Student: What surface does this 65-residue minibinder cover on its target, a bacterial CYTH domain-containing protein?

The target sequence is: MIVACVKNLELKAELRDPNLARLICKQLKASRVGVIRQTDTYFNVMRGRLKRRESVVVERGVGSPEPIEYIFYERPDRIGARVSDYHIYTQEQVRERFGEQPLPVWLEVVKKRELYLYDSTRIHIDDVHDLGWYFEYEIILEERPNMENLNDLADRLRATFLPALGEPIASSYADLIAQANGLRADRAEEA

The starting binder is: MARTLPVDALVEAIREAAPDGISADDILDELERQGVRISDELREEAIRKFREYIKKEHGGRFGLI

Tutor: It covers several strands and adjoining loops, where hydrophobic target residues such as Val33, Ile88 and Leu117 lie among charged ones such as Lys29, Arg60 and Glu66. The structures and outcomes here are all computed predictions, untested by experiment.

Student: What do the binder substitutions D29N and H58S do to binding?

Tutor: Predicted binding weakens. Asp29, in helix 2, forms a salt bridge with target Arg60, while loop residue His58 rests against target Leu117 and hydrogen-bonds through its backbone to target Arg122. Removing charge and a ring may cost both anchors, but this candidate cannot be placed reliably.

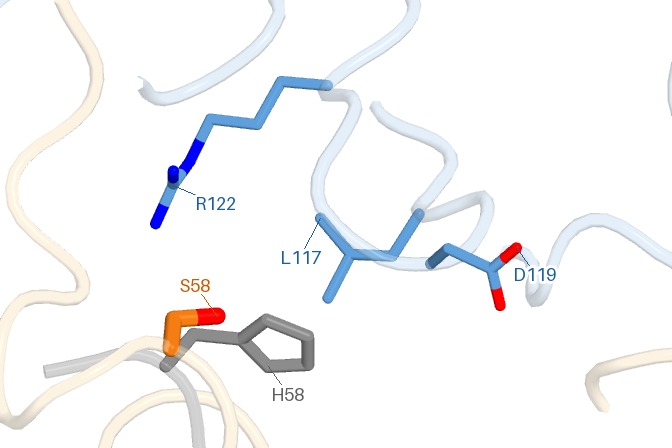
H58S, with the old side chain gray, the new one orange, and target Leu117, Asp119 and Arg122 blue. These views use one predicted model apiece and draw its polar contacts as dashes; some don't hold up in repeat predictions, and the text doesn't count them.

Student: Do D25E and R43W improve complementarity?

Tutor: No, modelled binding worsens greatly. Asp25 in helix 2 pairs with target Arg60 near target Glu59, and Arg43 in helix 3 sits close to that same arginine. Tryptophan removes a like charge but adds bulk; without a dependable structure, the cause stays open.

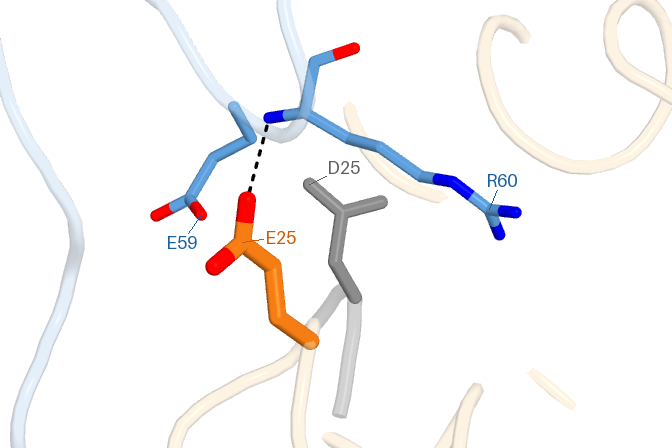
D25E beside target Glu59 and Arg60.

Student: Does the P19E candidate bind more tightly than the current lead?

Tutor: No, it is predicted to bind about as tightly. Pro19 in helix 1 leans on target Lys29, whereas glutamate only grazes that region. Binder Arg61 gains a backbone hydrogen bond to target Arg122, perhaps compensating. The starting design remains the current lead.

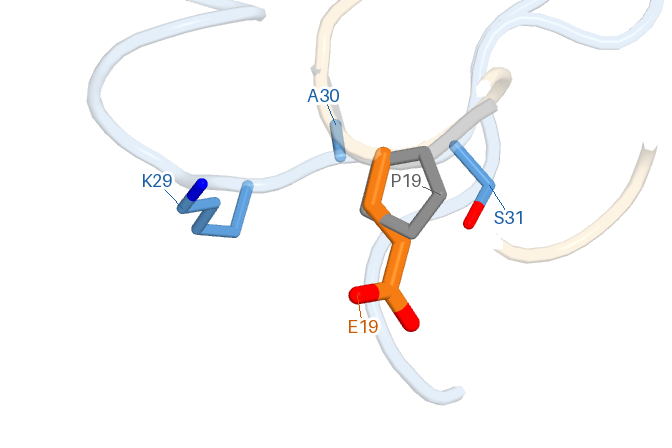
P19E beside target Lys29, Ala30 and Ser31.

Student: If we make G21S and H58M, do we lose affinity?

Tutor: Yes, predicted affinity falls sharply, and no clear binding mode emerges. Loop residue Gly21 only brushes target Arg32, but glycine may permit a backbone shape that serine resists. Methionine also replaces the ring against target Leu117, so either change could be responsible.

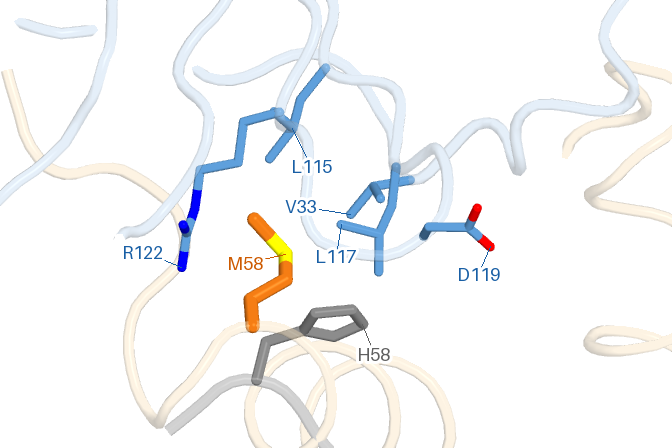
H58M near target Leu117, Asp119 and Arg122.

Student: Is G21W with I65D an improvement?

Tutor: No, it's a large step backward in the predictions, with no trustworthy placement. Ile65, the binder's last residue, contacts target Tyr86. Aspartate might be repelled by nearby target glutamates, or tryptophan might distort the glycine loop.

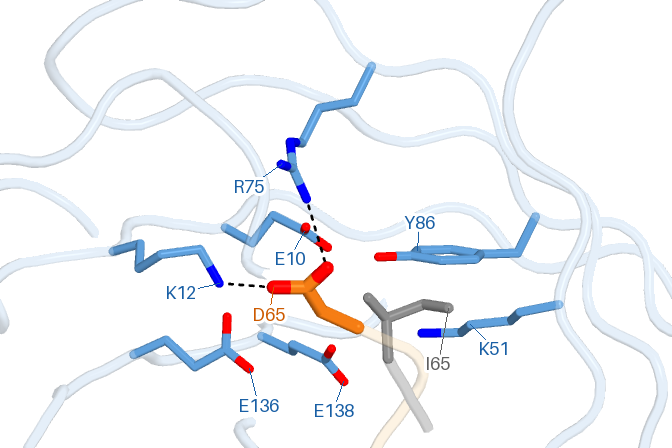
I65D among target Glu10, Lys51, Tyr86, Glu136 and Glu138.

Student: What consequence do A18L and P19S have?

Tutor: Computed binding becomes much weaker. Ala18 in helix 1 nestles against target Ser31 and shares a backbone-to-backbone hydrogen bond with target Arg32. Leucine may be too large for that close approach, though the proline goes too and the new contacts are uncertain.

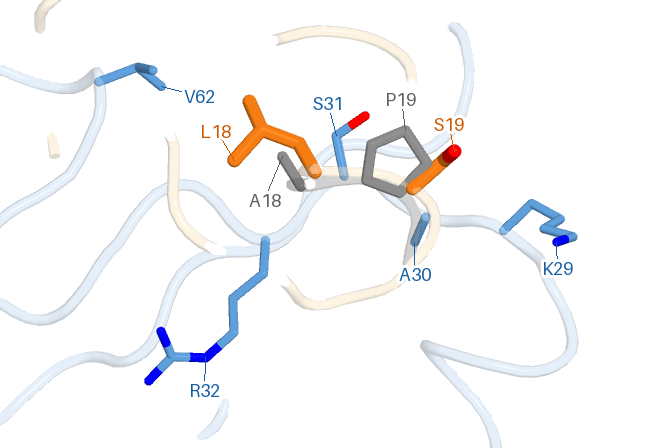
A18L and P19S beside target Lys29, Ser31 and Arg32.

Student: Do A18S and D25S make the surfaces fit better?

Tutor: No, predicted binding is essentially unchanged. Ser18 keeps alanine's contacts. Ser25 trades the salt bridge with target Arg60 for hydrogen bonds to target Glu59, while binder Phe62 loses contact with target Leu115. Small polar residues seem tolerated, but this pair isn't carried forward.

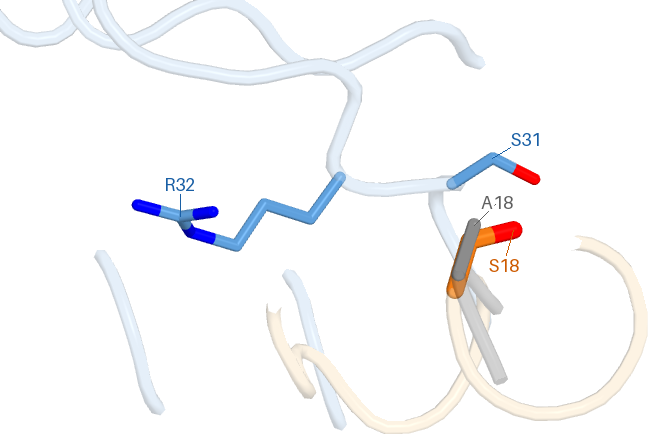
A18S beside target Ser31 and Arg32.

Student: Does the candidate with G21Y and L64E bind more tightly?

Tutor: No, far less tightly by prediction, and its position is unresolved. Leu64, in the binder's tail loop, lies against target Ile88 and Arg122. Partly burying a carboxylate could be costly, although losing Gly21 is again an alternative explanation.

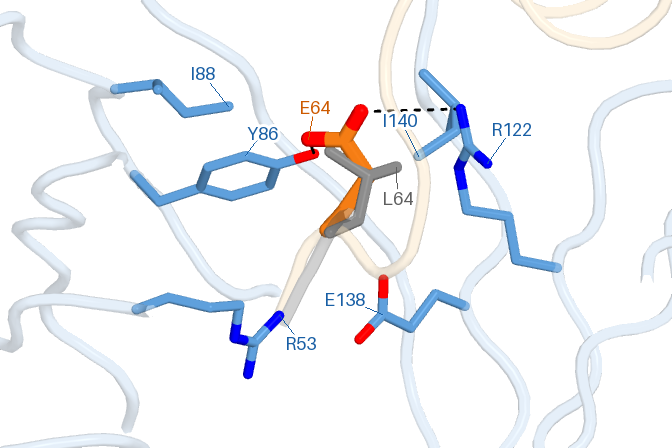
L64E among target Tyr86, Ile88, Arg122 and Glu138.

Student: Do R61E and I65V cost us affinity?

Tutor: Yes, expected affinity falls. In the tail, Arg61 rests on target Ile88, whereas Glu61 sits near target Glu69, where repulsion is plausible. Val65 loses isoleucine's contact with target Tyr86 and its backbone hydrogen bond to target Arg113.

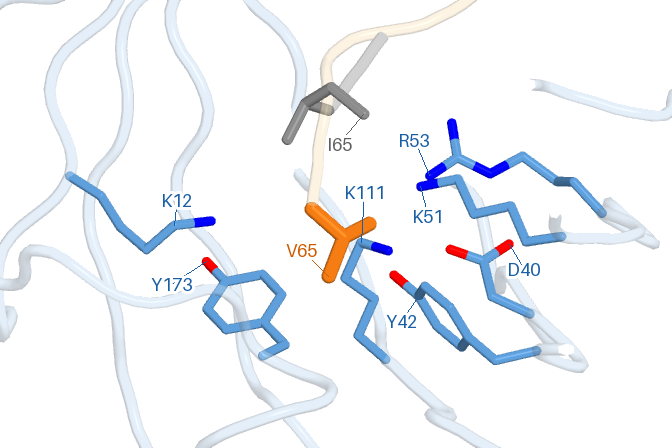
I65V, with the old binder laid onto the new pose, near target Lys12, Lys51 and Arg53.

Student: Is P19Y with I65S an improvement over the current lead?

Tutor: Yes, a predicted improvement, and it becomes the current lead. Tyr19 contacts target Ser31 in place of Lys29. Ser65 gives up packing on target Tyr86 but hydrogen-bonds to target Glu136, while its backbone engages target Arg53, Arg113 and Glu138. A small hydroxyl plausibly suits this charged pocket, though neither substitution is isolated. Binder His58 also gains a hydrogen bond to the backbone of target Asp119.

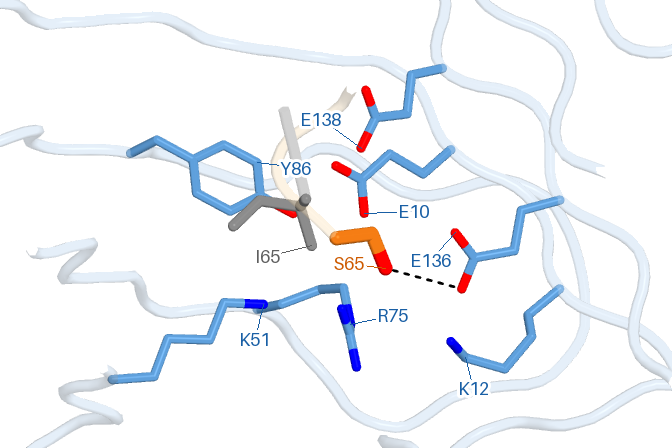
I65S among target Tyr86, Glu136 and Glu138.

Student: How does G60Y affect binding?

Tutor: Modelled binding stays about the same. Gly60, in the tail loop, has no lasting target contact, and tyrosine merely skims target Glu69. Some contacts elsewhere slip, including binder Phe50 against target Val33, with no evident net cost. The glycine stays.

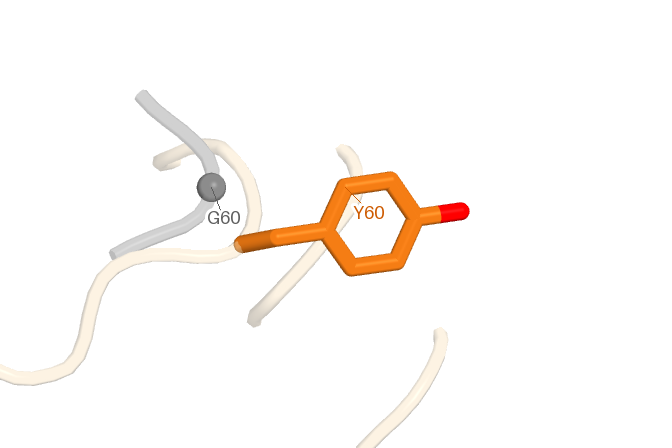
G60Y, with no target residue close enough to be drawn.

Student: Do D25W and K55H improve complementarity?

Tutor: No, predicted binding worsens. Trp25 still lies against target Arg60, and its hydrogen bond moves from that residue's backbone to that of target Glu59. In helix 3, His55 loses lysine's salt bridge to target Glu66 and finds no steady replacement. That loss is a plausible cause, but tryptophan may contribute.

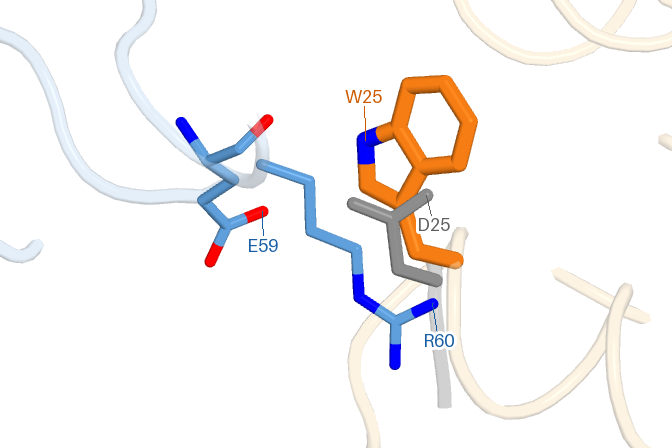
D25W beside target Glu59 and Arg60.

Student: Does the Y19H candidate bind more tightly than the current lead?

Tutor: Yes, it is predicted to, and it takes over as the current lead. His19 keeps the contact with target Ser31 and adds a hydrogen bond to the backbone of target Lys29. Its compact ring probably positions a donor better than tyrosine does. Binder Ser65 also gains a hydrogen bond to target His124.

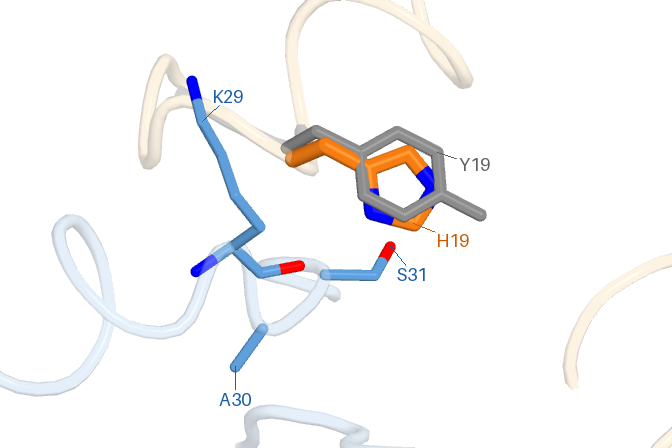
Y19H beside target Lys29, Ala30 and Ser31.

Student: If we make I47R and L64V, do we lose affinity?

Tutor: No, we gain predicted affinity, and both substitutions join the current lead. Ile47 in helix 3 has no stable target contact, but the longer arginine reaches target Glu59, whose charge may suit it. Val64 keeps leucine's packing against target Ile71, Tyr86 and Ile88, while letting go of target Val6 and Glu138. Binder Ser65 swaps its hydrogen bond with target His124 for one with Glu138. Either substitution could supply the gain.

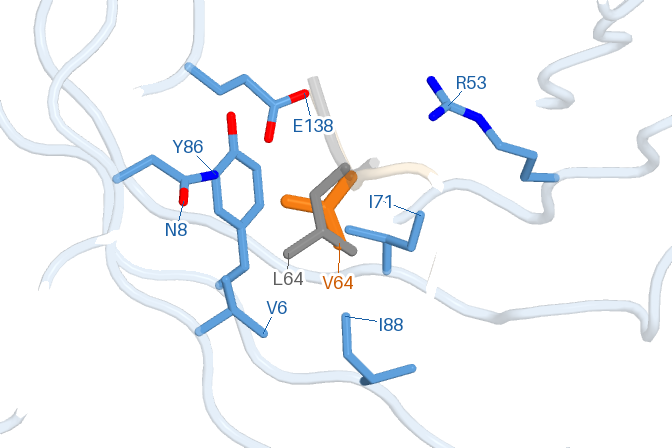
L64V among target Val6, Ile71, Tyr86 and Ile88.

Student: Is H58D with F62Q an improvement?

Tutor: No, computed binding takes a step backward. Asp58 forms a salt bridge with target Arg122 but loses histidine's contacts with target Leu117 and Asp119. Gln62 hydrogen-bonds to target Glu69 and touches Ile88, leaving the target patch of Val33, Ile36 and Leu115 that the tail's Phe62 covers. The new polar contacts apparently cannot repay the lost packing.

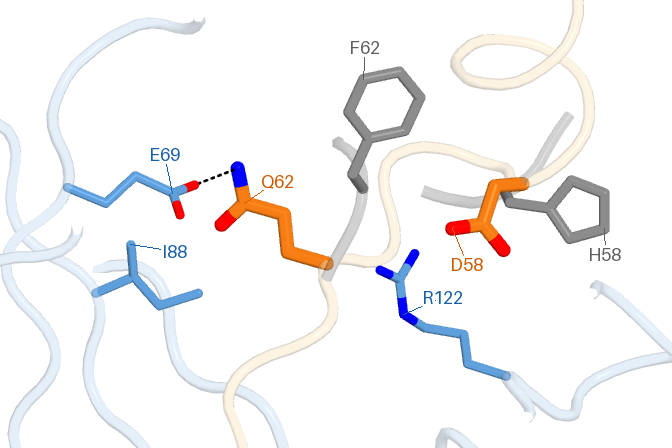
F62Q and H58D, with the old binder laid onto the new pose, near target Glu69, Ile88 and Arg122.

Student: What happens to binding with I22V and F50I?

Tutor: It is predicted to become far weaker, with no convincing bound arrangement. Loop residue Ile22 hardly reaches target Arg32, while Phe50 in helix 3 presses on target Val33. Shrinking both may loosen the interface or the binder's own core; the contacts alone don't settle which.

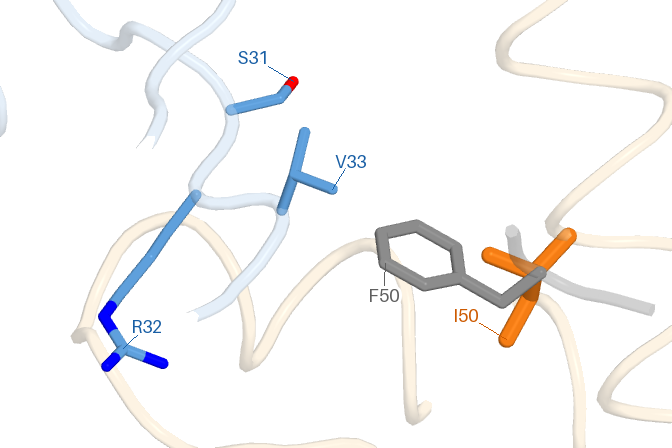
F50I near target Ser31, Arg32 and Val33.

Student: Which design comes out best overall?

Tutor: The one carrying P19H, I47R, L64V and I65S relative to the start. Its predicted binding is far better, and its interface is modelled with confidence.

Its sequence is: MARTLPVDALVEAIREAAHDGISADDILDELERQGVRISDELREEARRKFREYIKKEHGGRFGVS

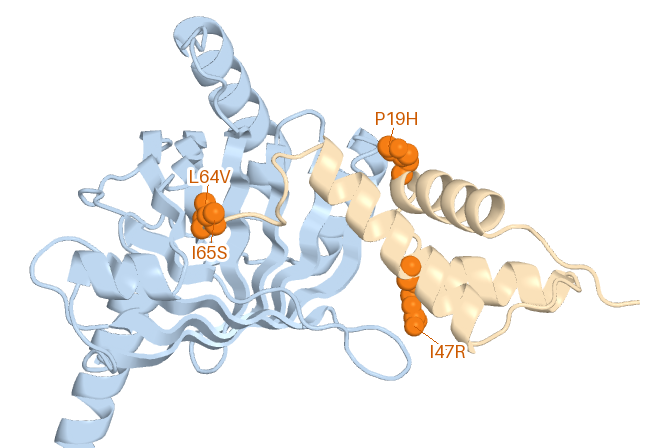
The whole final complex, with the target pale blue, the binder pale orange, and side chains that differ from the start as orange spheres.

Student: So what does this target want from a binder?

Tutor: The predictions favor a hydrophobic center with well-placed polar edges. Binder Phe50, Ile54, His58 and Phe62 cover the target patch of Val33, Ile36, Leu115 and Leu117. In helix 1, they favor a small residue at 18, allowing backbone pairing with target Arg32, and histidine at 19, the only gain traced to a single substitution.

In the tail, they favor a compact hydrophobic residue at 64 against target Ile71, Tyr86 and Ile88, then serine at 65 for target Glu136 and Glu138. Around the rim, binder Asp20, Asp29, Lys55 and Arg61 pair with target Lys29, Arg60, Glu66 and Glu69 respectively, and binder Arg47 reaches target Glu59.

The cautions come from paired substitutions, so they are tentative. The predictions favor keeping the binder's Gly21, its rim salt bridges at 29 and 55, and its rings at 50, 58 and 62, while avoiding bulk at 18 and acidic side chains at 61, 64 and 65.